Interviewer: What chemical problem does this site pose?

Designer: The target is an HTH arsR-type domain-containing protein from Spirochaetales. Its largely helical site mixes nonpolar side chains with lysines and exposed backbone, so a binder has to cover greasy surface while satisfying the polar groups beside it. The structures and binding outcomes here all come from computation, not measurement.

Interviewer: The target sequence is: MEIDFAKGSLILKAIADPTRICIVHILSCDEMCVCDLQEYFKLTQPTLSHHLGQLKAVGVVTSRREGKWMYYSINRDVVKFLTGFLDSVFLPGSECLCRTLETFGTGKETSC

The starting nanobody, numbered sequentially along its chain, is: EVQLVESGGGLVQAGGSLRLSCVASGIDIEDDLTAWYRQPPGNERDWVATIEGSDTIDADSVKGRFTVSRDNAKNTLYLQMNSLEPEDTATYYCWDSEAEIWGQGTLVTVSS

Predicted complex (target, then binder):
Amino acid sequence: MEIDFAKGSLILKAIADPTRICIVHILSCDEMCVCDLQEYFKLTQPTLSHHLGQLKAVGVVTSRREGKWMYYSINRDVVKFLTGFLDSVFLPGSECLCRTLETFGTGKETSC
Amino acid sequence: EVQLVESGGGLVQAGGSLRLSCVASGIDIEDDLTAWYRQPPGNERDWVATIEGSDTIDADSVKGRFTVSRDNAKNTLYLQMNSLEPEDTATYYCWDSEAEIWGQGTLVTVSS
């Protein structure tokens, strides 16, 4: 199993913000339009939309239009990827980089 | 004036390839999170792929077929699209997170 450090890093950077991780938490409960989501924050709509754009650009959230309203929801496939990614980073099996280095000395081609 | 201008769209047969370009002016995109989106006819704009630095992430629907890249010397974002399917028909847009601007789009039509 090969760890996709780039993908994991991009997703982690997108949620590594108090506002964005709170957005992810709220949207994990239910999908929401921007106006309803705004009720949880002391933010202007452009600022909230900026945060949603950052999350959408790495696939953490998706959006759909219903009438005049744009609804945001969590992308469960990305959540599944992220949990597996964290498991691989923190609880590596026999294929971790440290075991590669011990076997071959360097293992630079299998590095990040 | 800050602008993103997409080009390279057109009509292509299923199974074919296209390379889209997005030239940025008035802004340096080298360190920005930049992305491609697409809007199929009658549907919402969907995320396609993102690059930040040398790190990339793409939507599952295009994984293995599309590659995002950037030429910093030309301040240009690229999308290499291979194995095109009729479902890839859409107007393709580039987006920059720092400026929060969109290009005008370039139409890709994939015929069967």

How do they meet?

Designer: The binder's Trp47, Thr50 and Trp95 gather around the target's Ala57. In the CDR2 loop, Asp55 and Ile57 lie against the target's Leu10, and Glu52 forms a salt bridge with its Lys13. Each design is compared with the parent, the best design so far.

Interviewer: What happens with leucine 33 to arginine and isoleucine 57 to valine?

Designer: Predicted binding is much weaker. In the parent, CDR1's Leu33 only grazes the target, while Ile57 rests against the target's Lys7, Leu10, Ile11 and Val58. The variant has no reliable pose, so the added charge and the shortened side chain both remain suspects.

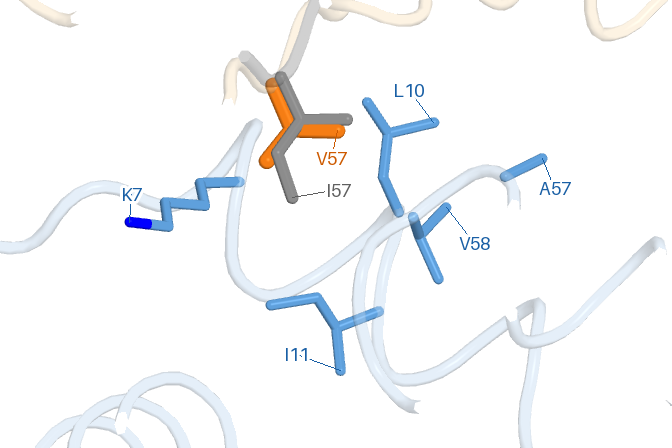
Isoleucine 57 to valine near the target's Lys7, Leu10, Ile11 and Val58, with the old side chain gray, the new one orange and target residues blue. The close-ups each come from a single predicted structure, whose polar contacts are dashed; the text follows the consensus of the predictions, so the two can differ.

Interviewer: And leucine 33 to alanine alone?

Designer: That is predicted to weaken binding greatly, leaving no dependable pose. Leu33 merely brushes the target's Gln54, Ala57 and Val58, so its contacts don't explain the size of the loss.

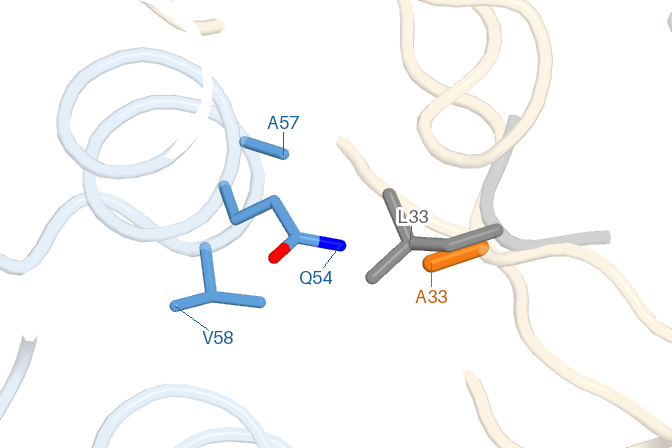
Leucine 33 to alanine beside the target's Gln54, Ala57 and Val58.

Interviewer: What about aspartate 55 to proline with isoleucine 57 to leucine?

Designer: Predicted binding is weaker. Pro55 keeps the aspartate's contacts with the target's Ala6 and Leu10. Leu57 still reaches the target's Lys7 and Val58 but loses Leu10 and Ile11. Moving the side chain's branch may spoil the fit, though proline could also contribute.

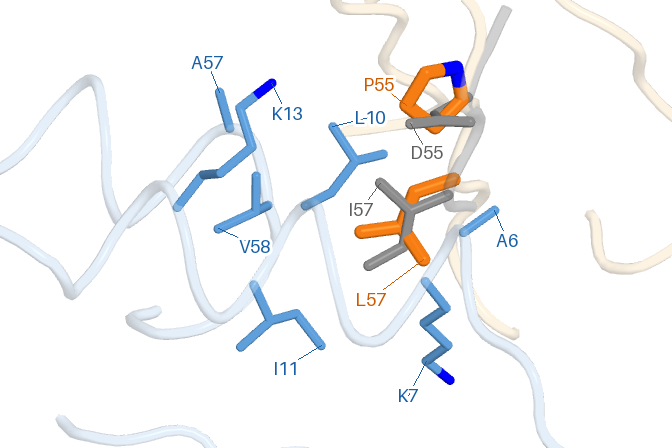
Aspartate 55 to proline and isoleucine 57 to leucine, with the target's Ala6, Lys7, Leu10, Ile11 and Val58.

Interviewer: How do threonine 56 to leucine, tryptophan 95 to valine and glutamate 100 to tyrosine fare?

Designer: They are predicted to weaken binding sharply, and the pose becomes uncertain. Thr56 is peripheral, but in CDR3, Trp95 covers the target's Ala57 and Glu100 hydrogen-bonds to its His50. Losing the broad ring or the carboxylate could be costly, but the replacements can't be judged separately.

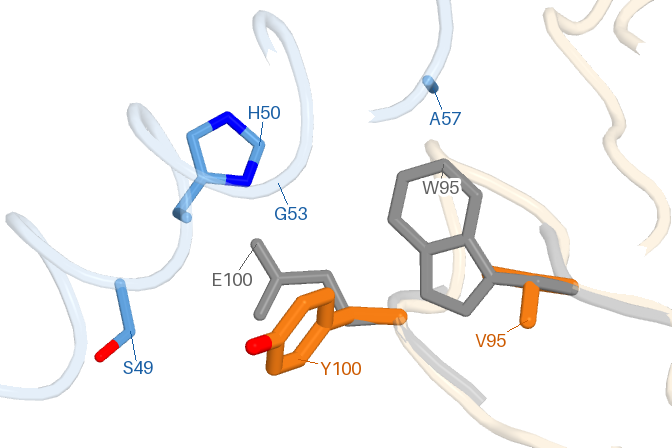
Tryptophan 95 to valine and glutamate 100 to tyrosine, laid onto the parent's pose near the target's His50, Gly53 and Ala57.

Interviewer: What does isoleucine 57 to leucine do by itself?

Designer: It makes predicted binding much weaker, with no trustworthy pose. The two residues are equally large and similarly greasy, which suggests that shape matters against the target's Leu10, Ile11 and Val58 in this arrangement. Why the loss is milder alongside Pro55 is unclear.

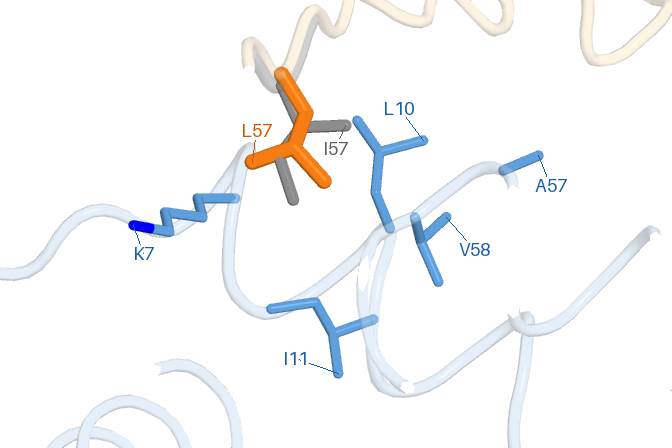
Isoleucine 57 to leucine among the target's Lys7, Leu10, Ile11 and Val58.

Interviewer: Suppose we take leucine 33 to aspartate and aspartate 55 to serine?

Designer: Predicted binding is far weaker, and no convincing pose emerges. Asp33 would bring a charge near the target's nonpolar Ala57 and Val58, while Ser55 would offer less surface to its Ala6 and Leu10. Either could be responsible.

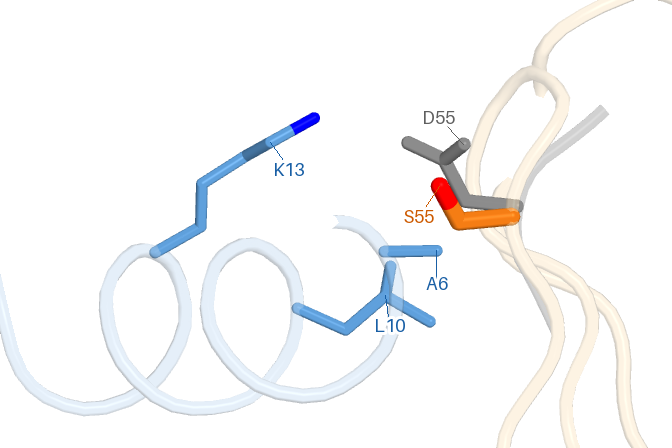
Aspartate 55 to serine, laid onto the parent's pose beside the target's Ala6, Leu10 and Lys13.

Interviewer: And leucine 33 to phenylalanine with aspartate 55 to asparagine?

Designer: The pair is predicted to weaken binding. Phe33 reaches further than leucine, meeting the target's Leu10, Lys13 and Val58, and Asn55 stays against its Ala6 and Leu10. The binder's Glu52 and Trp95 also gain packing. These contacts don't account for the decline, and they show that touching more is no guarantee of improvement.

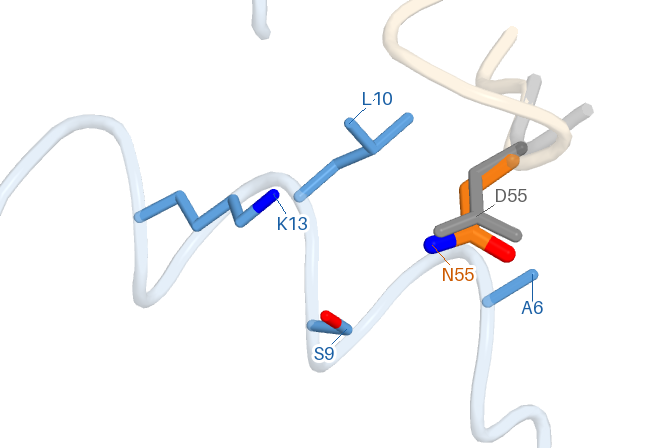
Aspartate 55 to asparagine near the target's Ala6, Ser9, Leu10 and Lys13.

Interviewer: What comes of aspartate 55 to leucine?

Designer: Predicted binding is stronger, and this design becomes the parent. Leu55 meets the same target residues, Ala6 and Leu10, and the binder's Glu44 gains contact with the target's Arg64. A carboxylate gives up favorable hydration when pressed against hydrocarbon, whereas leucine benefits from leaving water, which plausibly explains the gain.

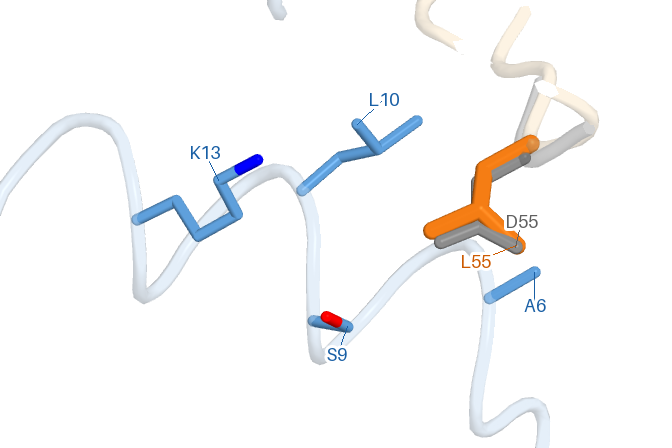
Aspartate 55 to leucine beside the target's Ala6, Ser9 and Leu10.

Interviewer: How about threonine 50 to serine and glutamate 98 to lysine?

Designer: Together they are predicted to strengthen binding, so both carry forward. Ser50 keeps threonine's hydrogen bond to the backbone of the target's Ala57, and the binder's Leu33 now settles against that alanine. Dropping a methyl group may allow a closer fit. Position 98 makes no lasting target contact with either charge, but an indirect effect is possible, so neither replacement gets sole credit.

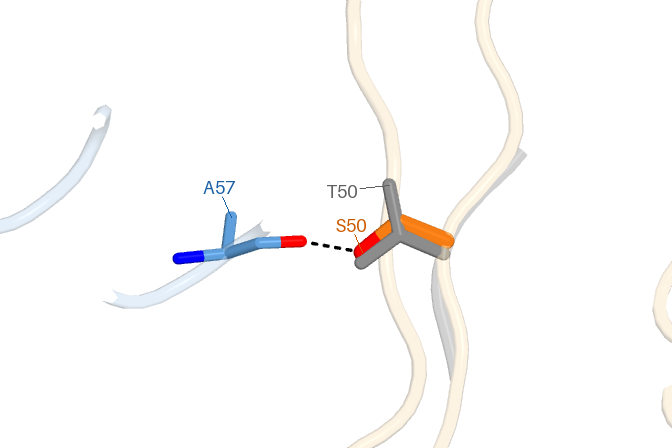
Threonine 50 to serine next to the target's Ala57.

Interviewer: What does leucine 33 to serine do in this parent?

Designer: It leaves predicted binding much weaker. Ser33 only skims the target's Ala57, where leucine sits firmly, and the binder shifts. Its Ala35 picks up that alanine, and Tyr37 hydrogen-bonds to the backbone of the target's Lys56. However, Trp47 loses its hydrogen bond and packing with the target's Ala57 while gaining Val78, and Glu44 stops packing against the target's Arg65. The gains apparently fall short here.

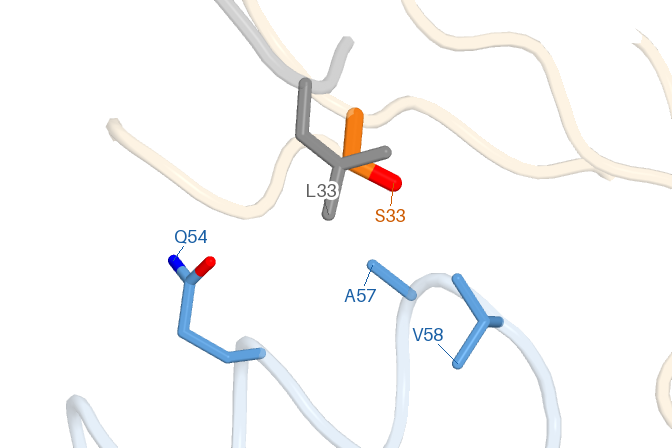
Leucine 33 to serine near the target's Gln54, Ala57 and Val58.

Interviewer: And leucine 33 to methionine, leucine 55 to isoleucine and serine 97 to glycine?

Designer: Predicted binding is again far weaker. Met33 lies against the target's Leu10 instead of Ala57, Ile55 retains the target's Ala6 and Leu10, and Gly97, like serine, hardly reaches its Gln54. Such modest contact changes don't explain so large a loss.

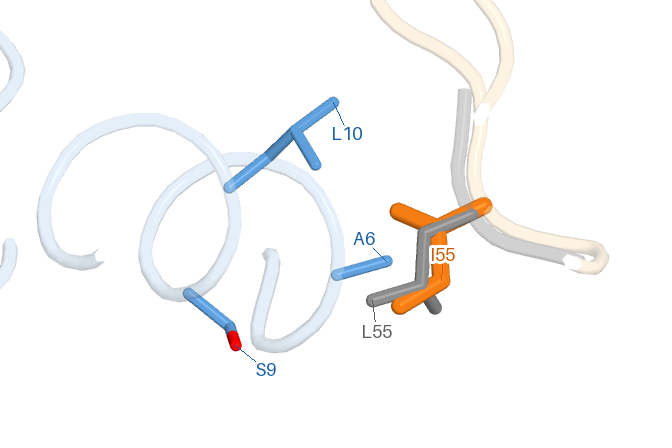
Leucine 55 to isoleucine beside the target's Ala6, Ser9 and Leu10.

Interviewer: What about leucine 33 to alanine, isoleucine 57 to alanine and aspartate 58 to phenylalanine?

Designer: This combination is predicted to strengthen binding and becomes the parent. Ala33 only brushes the target, and the binder's Ala57 keeps just the target's Lys7. Phe58 forms a backbone hydrogen bond with that lysine, where aspartate has no stable contact. The binder shifts, bringing Ala35 onto the target's Ala57 and letting Tyr37 hydrogen-bond to the backbone of the target's Lys56 and Val61.

Trp47 and Glu44 give up the same contacts as in the Ser33 design, so the shift alone is unlikely to explain the gain. Since alanine at 33 fares poorly by itself in the starting design, its effect seems to depend on the surrounding sequence.

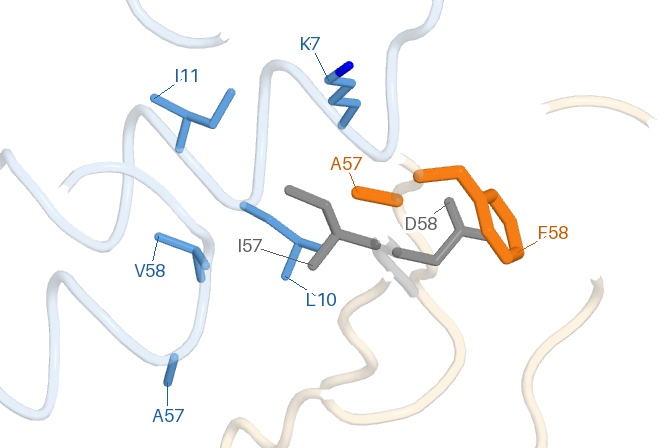
Isoleucine 57 to alanine and aspartate 58 to phenylalanine, with the target's Lys7, Leu10, Ile11 and Val58.

Interviewer: What follows from alanine 35 to lysine?

Designer: Predicted binding is much weaker, without a credible pose. The binder's Ala35 sits directly against the target's Ala57, and that close, nonpolar contact probably cannot accommodate a long, charged side chain.

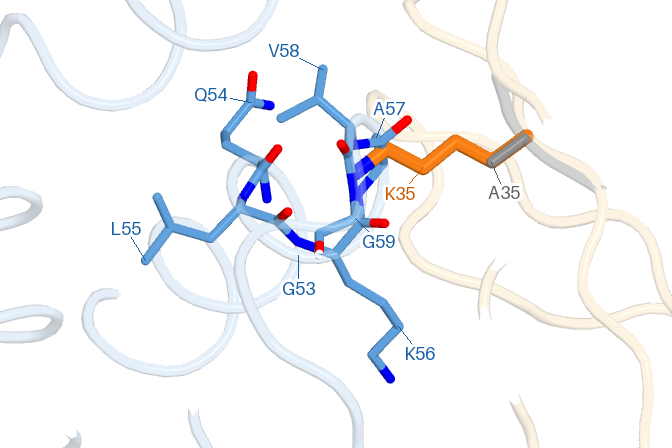
Alanine 35 to lysine, laid onto the parent's pose near the target's Lys56, Ala57 and Val58.

Interviewer: And alanine 33 to phenylalanine, serine 50 to aspartate and glutamate 100 to serine?

Designer: These are predicted to weaken binding severely, and the pose is unresolved. Phe33 adds bulk near the target's Ala57. Asp50, normally charged, cannot donate a hydrogen bond to that residue's carbonyl as serine can, and Ser100 may be too short to reach the target's His50. Any of them could matter.

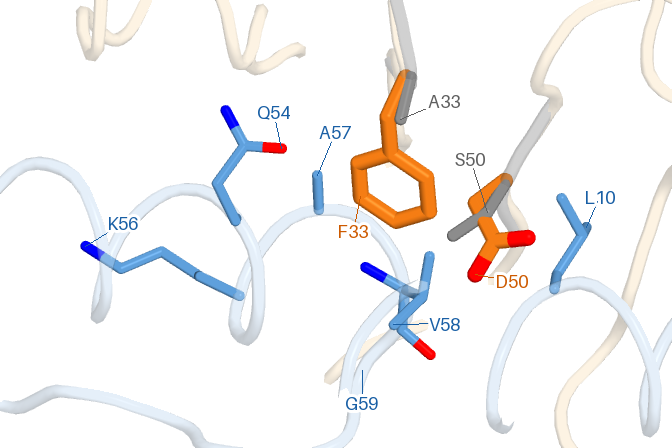
Alanine 33 to phenylalanine and serine 50 to aspartate, laid onto the parent's pose near the target's Leu10, Ala57 and Val58.

Interviewer: How do leucine 55 to phenylalanine, tryptophan 95 to leucine and serine 97 to methionine compare?

Designer: Predicted binding is far weaker, with no settled pose. The parent's Trp95 spreads over the target's Gly53, Lys56 and Ala57 and hydrogen-bonds to the Gly53 backbone. Leucine has neither the flat ring nor its NH donor. Still, Phe55 and Met97 add bulk where the parent already meets the target's Leu10 and Gln54, respectively, so the cause isn't isolated.

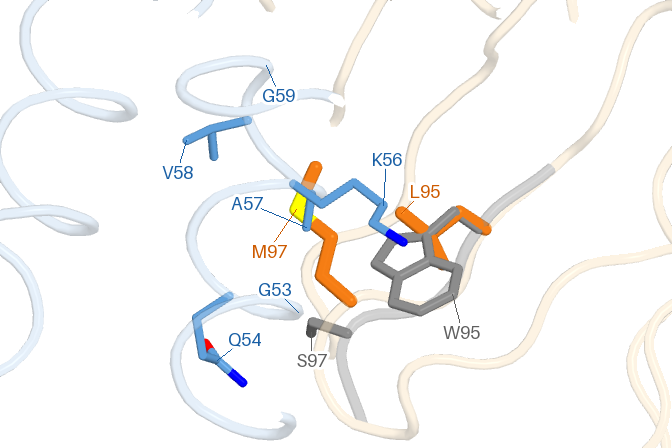
Tryptophan 95 to leucine and serine 97 to methionine, laid onto the parent's pose near the target's Gly53, Gln54, Lys56 and Ala57.

Interviewer: What about alanine 35 to tryptophan?

Designer: It is predicted to weaken binding greatly, and no reliable pose remains. An uncharged ring fares as poorly as lysine, which points to a shortage of room against the target's Ala57.

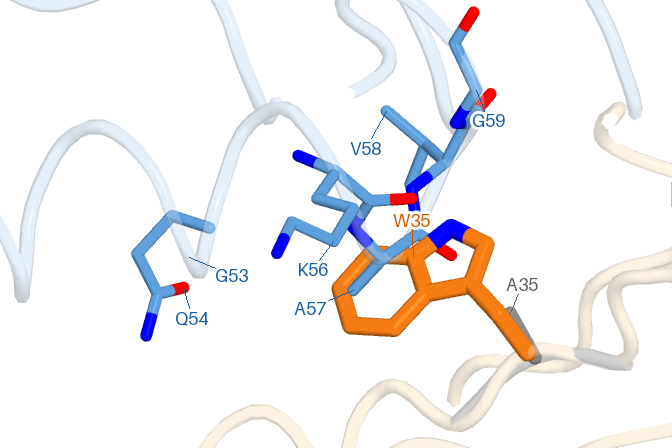
Alanine 35 to tryptophan, laid onto the parent's pose near the target's Gly53, Lys56, Ala57 and Val58.

Interviewer: Which design is best overall?

Designer: The one carrying Ala33, Ser50, Leu55, Ala57, Phe58 and Lys98. Its predicted binding is much stronger than the starting design's, and its interface is modelled with confidence.

Its sequence is: EVQLVESGGGLVQAGGSLRLSCVASGIDIEDDATAWYRQPPGNERDWVASIEGSLTAFADSVKGRFTVSRDNAKNTLYLQMNSLEPEDTATYYCWDSKAEIWGQGTLVTVSS

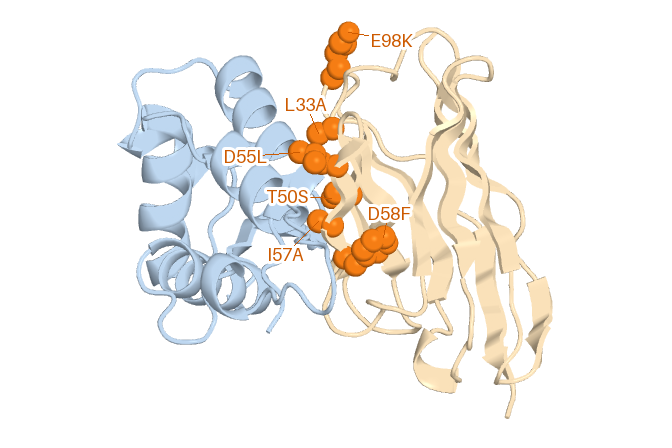
The whole final complex, with the target pale blue, the binder pale orange and side chains that differ from the start as orange spheres.

Interviewer: So what does this target want from a binder?

Designer: The predictions favor a close fit around the target's Ala57, with a small residue at binder position 35, a hydroxyl at 50 and tryptophan at 95. They favor leucine at 55 over the target's Ala6 and Leu10. The framework's Tyr37, Trp47 and Trp102 supply aromatic packing, with Tyr37 also bonding to exposed backbone. Around them, the binder's Glu52, Asp60 and Lys63 pair with the target's Lys13, Lys7 and Asp4, respectively, and Glu100 hydrogen-bonds to its His50, although no design tests these individually.

The predictions argue against bulk at binder position 35 and against assuming that similar nonpolar residues are interchangeable. They favor alanines at 33 and 57 with phenylalanine at 58 as a set, while changing 33 or 57 alone gives much weaker predicted binding in every case tried.